Client: How does an antibody grip a site where exposed strands mix greasy side chains with acids and bases, beside a small proline-serine turn? My target is single-stranded DNA-binding protein from Pseudomonadota.

Target sequence: MSLNEAKLIGHVGRDPETRYLPSGDAVVNFSVATTDKWRDKTTNEQREATEWHRVTAFGKLAEIIDKHVRKGTQVYVSGKIVTRKWTDQSGVEKYSTEIKADTLQMLGGKPAGAEDGESYSRTKPADQPAPSSLAAMDDDIPF

Starting Fv: VH: QVQLQESGPGLVKPSETLSLTCTVSGFSDGIYVDHWVRQAPGKGLEWLGVIYRDGTTYYNTPFTSRLTISVDTSKNQFSLKLSSVTAADTAVYYCARYPSLPAPHWGQGTLVTVSS VL: EIVLTQSPDFQSVTPKEKVTITCRASQGAFLMLHWYQQKPDQSPKLLIKHATELVSGIPSRFSGSGSGTDFTLTINSLEAEDAATYYCQQHFDTISTFGQGTKLEIK

Structure prediction before any mutation:
């Protein structure tokens, strides 16, 4: 018996990009920033540290994320921590740690203005191919 | 009801080009990716490649020099051409359409024999 | 390329037995692994998608488990109609692959 669970509340770093696998399944990769704030006991100055988390979602959840989630959206994410082994073009083994989202919930109100959301196929129409490898998603730098 | 039907010659001579067409009927509009898969007699399934509606293709590595998959969206068809065939290319050829939901649709398969 | 190796290649089984078939990927397939059933002279039929997700209309005696590189298809109470060849397939990479197949026969 074991438990593998990650829960995050944070802000999305860039507009998610949706890709399609040969199976027809949508996949989306994005990053979530969490920021810790504290006061330095010695200087009494406010400090902060930001941690970026890679998040991957598949299928219907990926489609929902594509339609509704944008840069700066505050989200709750629950999922599993997954480390993937892959080989780059030079033959070097690489490891990527990410969260495979099981659920996502948008927090706060939608940003005002440009949210006539029916144009959100802008990121990846249904007839666009998937990237060459899901492992290559590690090349994306959030924010 | 969604139906996929493979069509083309059942007999192809060695060194010639194998050509098949898959016609799709009854499919609702939506996201899909089209596949070709083959199965040599008594052997397992072998994935050949895919085509997206915009014409983008990915081929299984052994076939990259011989395989061409194309689409004609106005006819709801996609096609396979495999050049320079040998007896090793004798197989049942299946077409399949993978929608995002719920499950893929497969043709019945068509046997293509490569023989003098 | 992700190579899928199934085990066993062949199994003779008695009705009502629990049957397990394994599929091992040469690289992590995440959860983009699917299981198919194929009966003689028929097209493959999808049973399980995404390693664990039972397809609508498939009997609940079928289940899938695993992640990463090791995956299992389980038939909890084999029925005579389950005699067939079973394949795993991965869609994680841009190039898809099938396992070599596992043939189940009824004793």
């Amino acid at each position: 018996m074991s438990l593998n669970e990650a829960k995050l509340i944070g802000h999305v770093g860039r507009d998610p990009e949706t890709r399609y696998l040969p199976s027809g399944d949508a996949v989306v990769n994005f990053s979530v920033a969490t920021t810790d704030k504290w006061r330095d006991k010695t200087t009494n100055e406010q400090r902060e540290a930001t941690e970026w988390h890679r998040v991957t979602a598949f299928g219907k959840l990926a489609e929902i994320i594509d339609k509704h989630v944008r840069k700066g959206t505050q989200v709750y994410v629950s999922g599993k921590i997954v480390t993937r082994k892959w080989t780059d073009q030079s033959g070097v083994e690489k490891y990527s740690t990410e969260i495979k989202a099981d659920t996502l919930q948008m927090l706060g109100g939608k940003p005002a203005g440009a949210e006539d959301g029916e144009s959100y196929s802008r990121t990846k129409p249904a007839d666009q191919p998937a990237p060459s490898s899901l492992a290559a998603m590690d090349d994306d730098i959030p924010f | 009801q969604v139906q996929l039907q493979e069509s083309g010659p059942g007999l192809v001579k060695p060194s010639e080009t194998l050509s098949l067409t898959c016609t799709v009927s009854g499919f609702s509009d939506g996201i899909y990716v089209d596949h070709w898969v083959r199965q040599a007699p008594g052997k397992g399934l072998e994935w050949l490649g895919v085509i997206y509606r915009d014409g983008t293709t990915y081929y299984n590595t052994p076939f990259t020099s011989r395989l061409t998959i194309s689409v004609d969206t106005s006819k709801n068809q996609f096609s396979l051409k495999l050049s320079s065939v040998t007896a090793a290319d004798t197989a049942v050829y299946y077409c399949a359409r993978y929608p995002s939901l719920p499950a893929p649709h497969w043709g019945q398969g068509t046997l293509v024999t490569v023989s003098s | 390329e992700i190579v899928l190796t199934q085990s066993p290649d062949f199994q003779s089984v008695t009705p009502k037995e629990k049957v397990t078939i394994t599929c091992r990927a040469s690289q992590g397939a995440f959860l983009m692994l699917h299981w198919y059933q194929q009966k003689p002279d028929q097209s493959p039929k999808l049973l399980i998608k995404h390693a664990t997700e039972l397809v609508s209309g498939i009997p609940s005696r079928f289940s899938g488990s695993g992640s990463g590189t090791d995956f299992t298809l389980t038939i909890n109470s084999l029925e005579a109609e389950d005699a067939a060849t079973y394949y795993c397939q991965q869609h994680f990479d841009t190039i898809s692959t099938f396992g070599q197949g596992t043939k189940l026969e009824i004793k």

Consultant: It has to cover the nonpolar patches while accommodating the charges around them. Every structure and binding verdict here is computed, not measured. Numbering runs sequentially along each chain, and each round is compared with the baseline, the best design so far.

Client: How does VL G28D change affinity?

Consultant: It probably lowers it. VL Gly28 only grazes target Arg84, and the variant has no reliable modelled pose. An acid near arginine looks attractive, but this spot may need glycine's small size or flexibility.

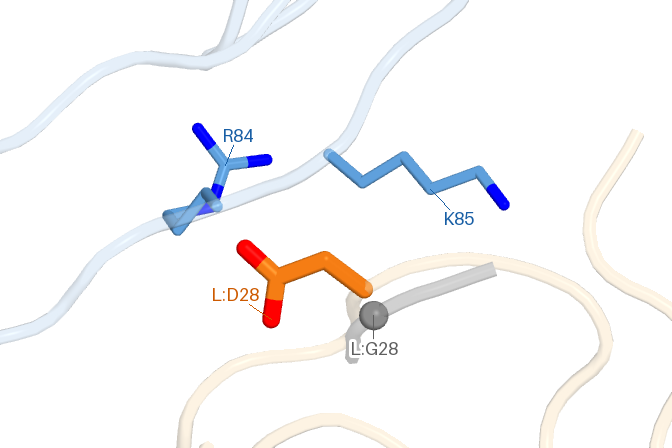
VL G28D laid onto the baseline pose near target Arg84 and Lys85, with the old side chain gray, the new one orange and target residues blue. The close-ups each come from a single predicted structure, whose polar contacts are dashed; the text counts only contacts that most of the models share.

Client: Does VH Y52W reduce binding?

Consultant: Yes, a reduction is predicted. VH Tyr52 hydrogen-bonds to the backbone of target Tyr20 and rests against Asp127, Gln128 and Pro129. Tryptophan yields no dependable pose, perhaps because it is bulkier and lacks the hydroxyl.

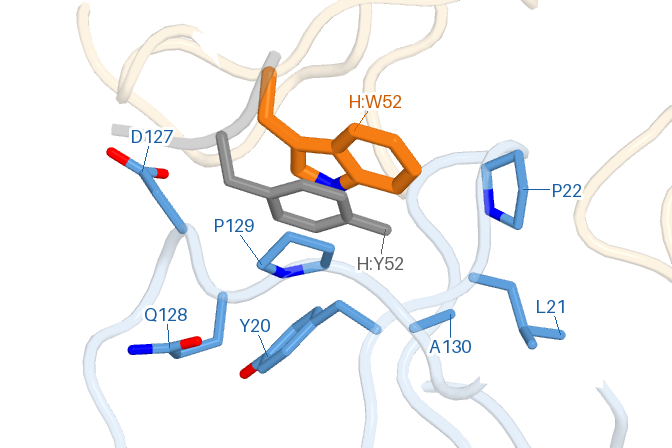
VH Y52W beside target Tyr20, Asp127, Gln128 and Pro129.

Client: Does VH I31L/VL H50E weaken the interaction?

Consultant: Yes, it is expected to. VH Ile31 touches target Tyr20 and Ala126, while VL His50 hydrogen-bonds to target Asp25. Glutamate could repel that aspartate, but the variant cannot be placed confidently and neither edit is isolated.

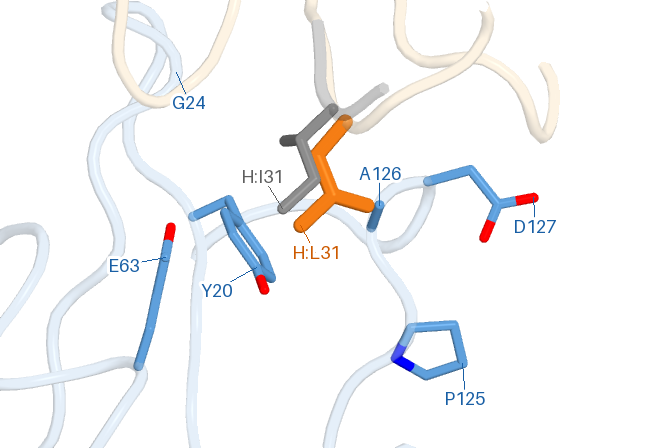
VH I31L laid onto the baseline pose near target Tyr20 and Ala126.

Client: Does VH H35F/Y98N bring stronger binding than the baseline?

Consultant: No, predicted binding weakens, and the pose is uncertain. Phenylalanine cannot make the hydrogen bond from VH His35 to the backbone of target Pro22, and asparagine replaces the VH Tyr98 ring lying against target Ser23. Either change could be responsible.

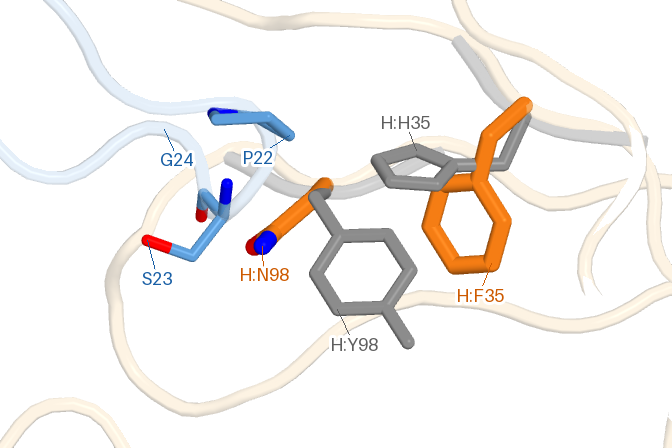
VH H35F/Y98N laid onto the baseline pose near target Pro22 and Ser23.

Client: How would you rate VH I31L/P99I?

Consultant: Harmful, most likely, with no trustworthy pose predicted. Leucine reshapes the side chain meeting target Tyr20. VH Pro99 hardly reaches target Ser23 and Gly24, though its ring may brace its own loop. The effects cannot be separated.

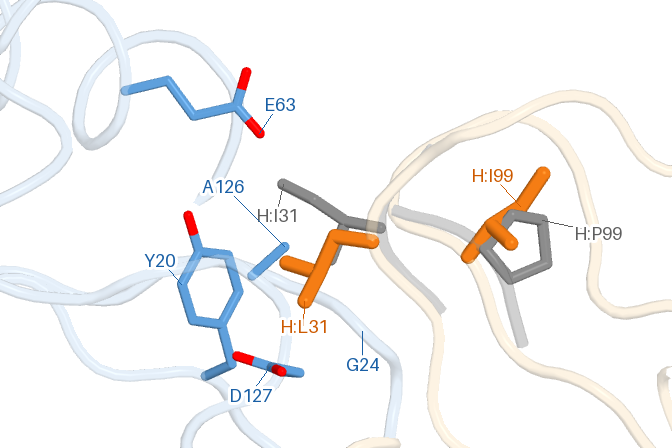
VH I31L/P99I laid onto the baseline pose near target Tyr20 and Gly24.

Client: Is the binder worse after VH Y52V?

Consultant: Yes, it is predicted to bind worse, without a settled pose. Valine cannot supply the hydrogen bond to the backbone of target Tyr20. Since larger and smaller replacements both lose, tyrosine's reach and hydroxyl seem to matter. The start remains the baseline.

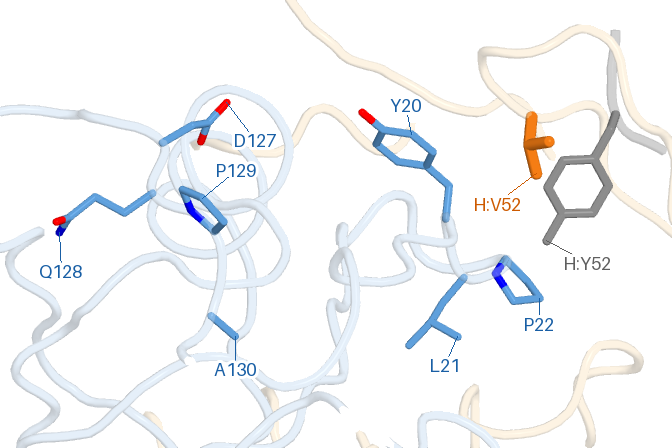
VH Y52V beside target Tyr20, Asp127 and Pro129.

Client: How does VL Q27E/F30Y change affinity?

Consultant: The prediction is a large rise, making this the baseline. VL Gln27 has no steady contact, whereas Glu27 lies against target Trp86 and hydrogen-bonds to Thr87. VL Tyr30 keeps phenylalanine's packing against target Phe58, Arg84 and Lys100, adding hydrogen bonds to Thr56 and Glu98, so its hydroxyl appears to suit the patch's polar rim.

Elsewhere, the VL Gly28 backbone gains hydrogen bonds to target Arg84 and the Lys85 backbone, and VL His91 gains one to target Ser23. This round alone cannot divide the credit between the edits.

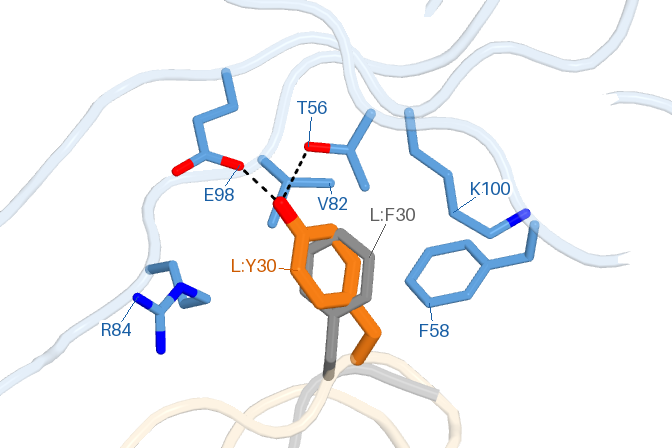
VL F30Y among target Thr56, Phe58, Arg84, Glu98 and Lys100.

Client: Does VL Y30H reduce binding?

Consultant: Yes, predicted binding falls sharply, and no convincing pose emerges. Histidine is aromatic and polar, but probably too short to cover target Phe58 while reaching Thr56 and Glu98 as tyrosine does.

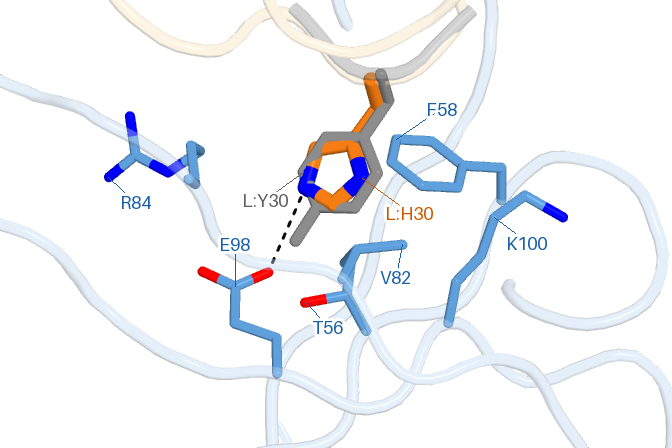
VL Y30H among target Thr56, Phe58 and Glu98.

Client: Does VL L31E weaken the interaction?

Consultant: No, the modelled interaction tightens. Leucine merely brushes target Lys100, while glutamate forms a salt bridge with it, which plausibly explains the gain. The edit joins the baseline.

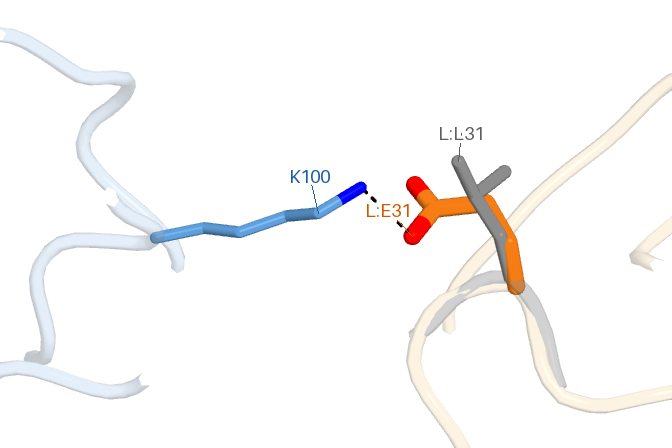
VL L31E beside target Lys100.

Client: Does VL E27Q bring stronger binding?

Consultant: No, computed binding about matches the baseline. Both residues touch target Trp86 and Thr87 and hydrogen-bond to the latter's backbone, and VL His50 picks up packing against target Asp25. The charge seems dispensable here, pointing to VL Tyr30 as the main source of the earlier paired gain. VL Glu27 stays.

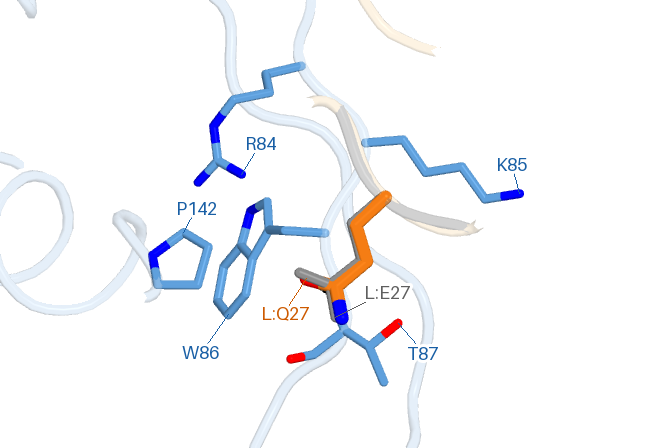
VL E27Q near target Arg84, Trp86 and Thr87.

Client: How would you rate VH Y98M?

Consultant: Neutral, going by the prediction. Methionine meets target Ser23 as tyrosine does, so the ring appears unnecessary, although VL Glu27 loses its packing against target Thr87. The baseline keeps tyrosine.

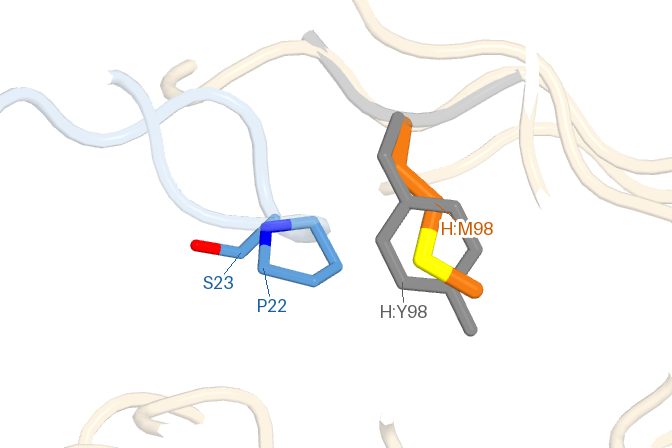
VH Y98M near target Pro22 and Ser23, with the baseline laid onto the variant's pose.

Client: Is the binder worse after VL H50K?

Consultant: No, it is expected to bind about the same. A hydrogen bond to target Asp25 becomes a salt bridge, VH Tyr52 gains a hydrogen bond to the backbone of target Leu21, and VL Ser96 loses touch with target Pro22. The cost of stripping water from lysine may offset the pairing. Histidine stays.

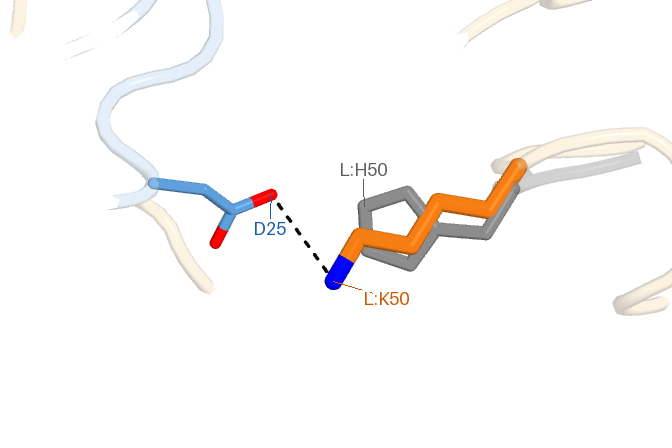
VL H50K beside target Asp25.

Client: How does VL S96N change affinity?

Consultant: It probably lowers it, according to the prediction. Serine and asparagine both sit against target Pro22, so the contacts do not explain the loss.

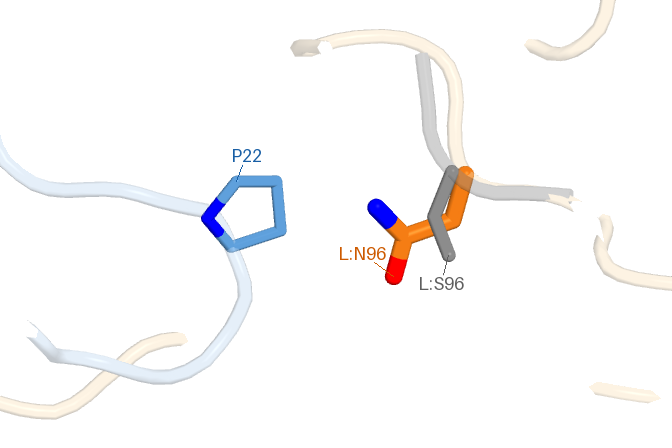
VL S96N beside target Pro22.

Client: Does VL G28W/M32R reduce binding?

Consultant: Yes, modelled binding drops. VL Trp28 leans on target Val82 and Arg84 and keeps the backbone pairing with Lys85, but loses glycine's hydrogen bond to Arg84. VL Arg32 retains methionine's contacts with target Leu21 and Phe58 and forms a salt bridge with Asp25, yet approaches the like-charged Lys100.

Packing also disappears between VL Glu27 and target Thr87, and between VL Phe92 and target Arg84. Crowding, repulsion or both may outweigh the additions.

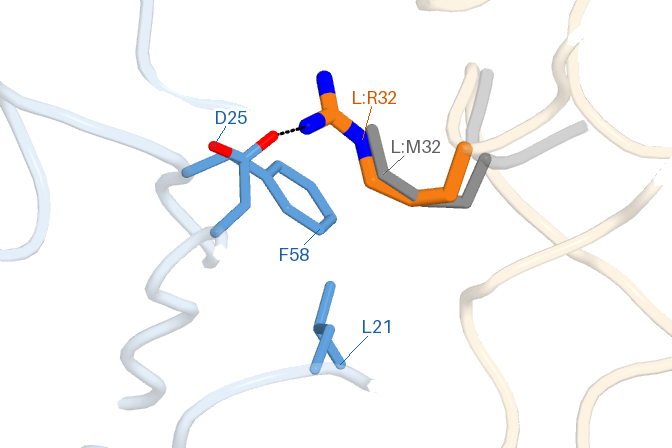
VL M32R among target Leu21, Asp25 and Phe58.

Client: Does VL H91L weaken the interaction?

Consultant: No, it is predicted to tighten, and the edit enters the baseline. Histidine touches target Ser23, while leucine also covers Pro22, whose nonpolar ring likely suits it. VH Ser100 gains packing and a hydrogen bond with target Asp25, and VL Glu27 a salt bridge with target Arg84, so some benefit may be indirect. In exchange, VL Tyr30 loses packing with target Val82 and Lys100, and VL Ser96 with target Pro22.

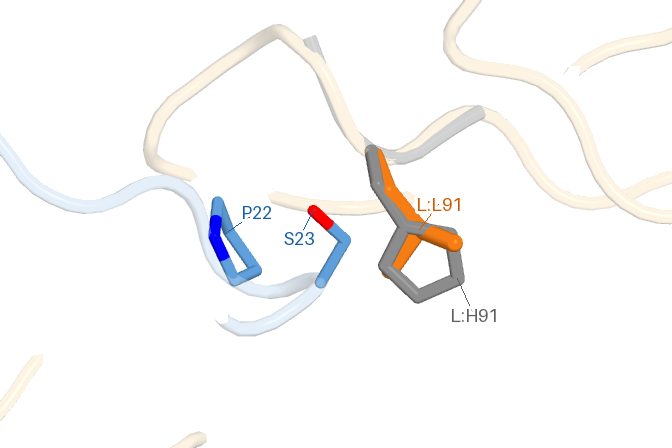
VL H91L beside target Pro22 and Ser23.

Client: Does VH I31V/VL E27K bring stronger binding?

Consultant: No, computed binding weakens. VH Val31 still meets target Tyr20, as isoleucine does. VL Lys27 gives up the salt bridge to target Arg84 and the contacts with Trp86 and Thr87, only skimming Arg84 and Lys85. Reversing the charge beside those bases is the likelier cause, though it is not isolated.

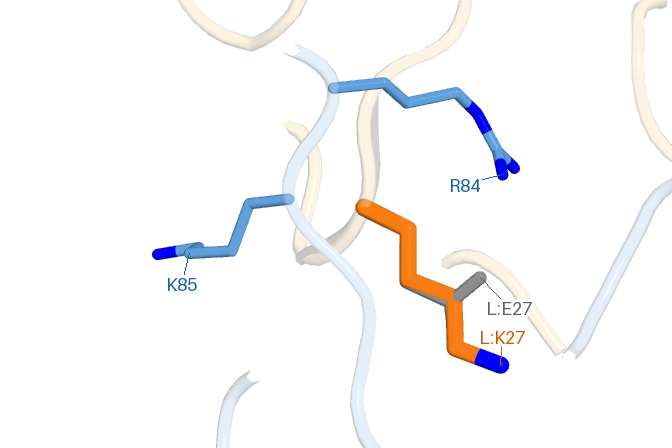
VL E27K near target Arg84 and Lys85, with the baseline laid onto the variant's pose.

Client: Which design ranks highest overall?

Consultant: The one carrying VL Q27E/F30Y/L31E/H91L, with VH unchanged. It is predicted to bind far better than the start, with a confidently modelled interface.

Its sequence: VH: QVQLQESGPGLVKPSETLSLTCTVSGFSDGIYVDHWVRQAPGKGLEWLGVIYRDGTTYYNTPFTSRLTISVDTSKNQFSLKLSSVTAADTAVYYCARYPSLPAPHWGQGTLVTVSS VL: EIVLTQSPDFQSVTPKEKVTITCRASEGAYEMLHWYQQKPDQSPKLLIKHATELVSGIPSRFSGSGSGTDFTLTINSLEAEDAATYYCQQLFDTISTFGQGTKLEIK

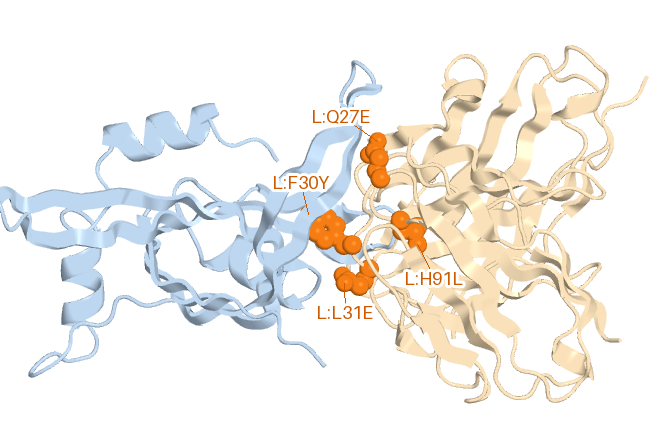
The whole final complex, with the target pale blue, the binder pale orange and side chains that differ from the start as orange spheres.

Client: What does this target want from a binder?

Consultant: Along the strands, the predictions favor tyrosine at VL 30, covering target Phe58 and bonding to Glu98, and an acid at VL 31 facing target Lys100. Glutamate or glutamine serves at VL 27, and glycine at VL 28 lies against target Arg84 and Lys85.

Around the target's Pro22-Ser23 turn, they favor leucine at VL 91 and serine over asparagine at VL 96, while VH 98 accepts tyrosine or methionine. VH Tyr52 and His35 supply hydrogen bonds to the target backbone, and either histidine or lysine at VL 50 partners target Asp25.

They argue against histidine at VL 30, aspartate at VL 28, and tryptophan or valine at VH 52. Less certainly, since the evidence comes from paired edits, they discourage bulk at VL 28 and like charges near target Asp25, Arg84 or Lys100.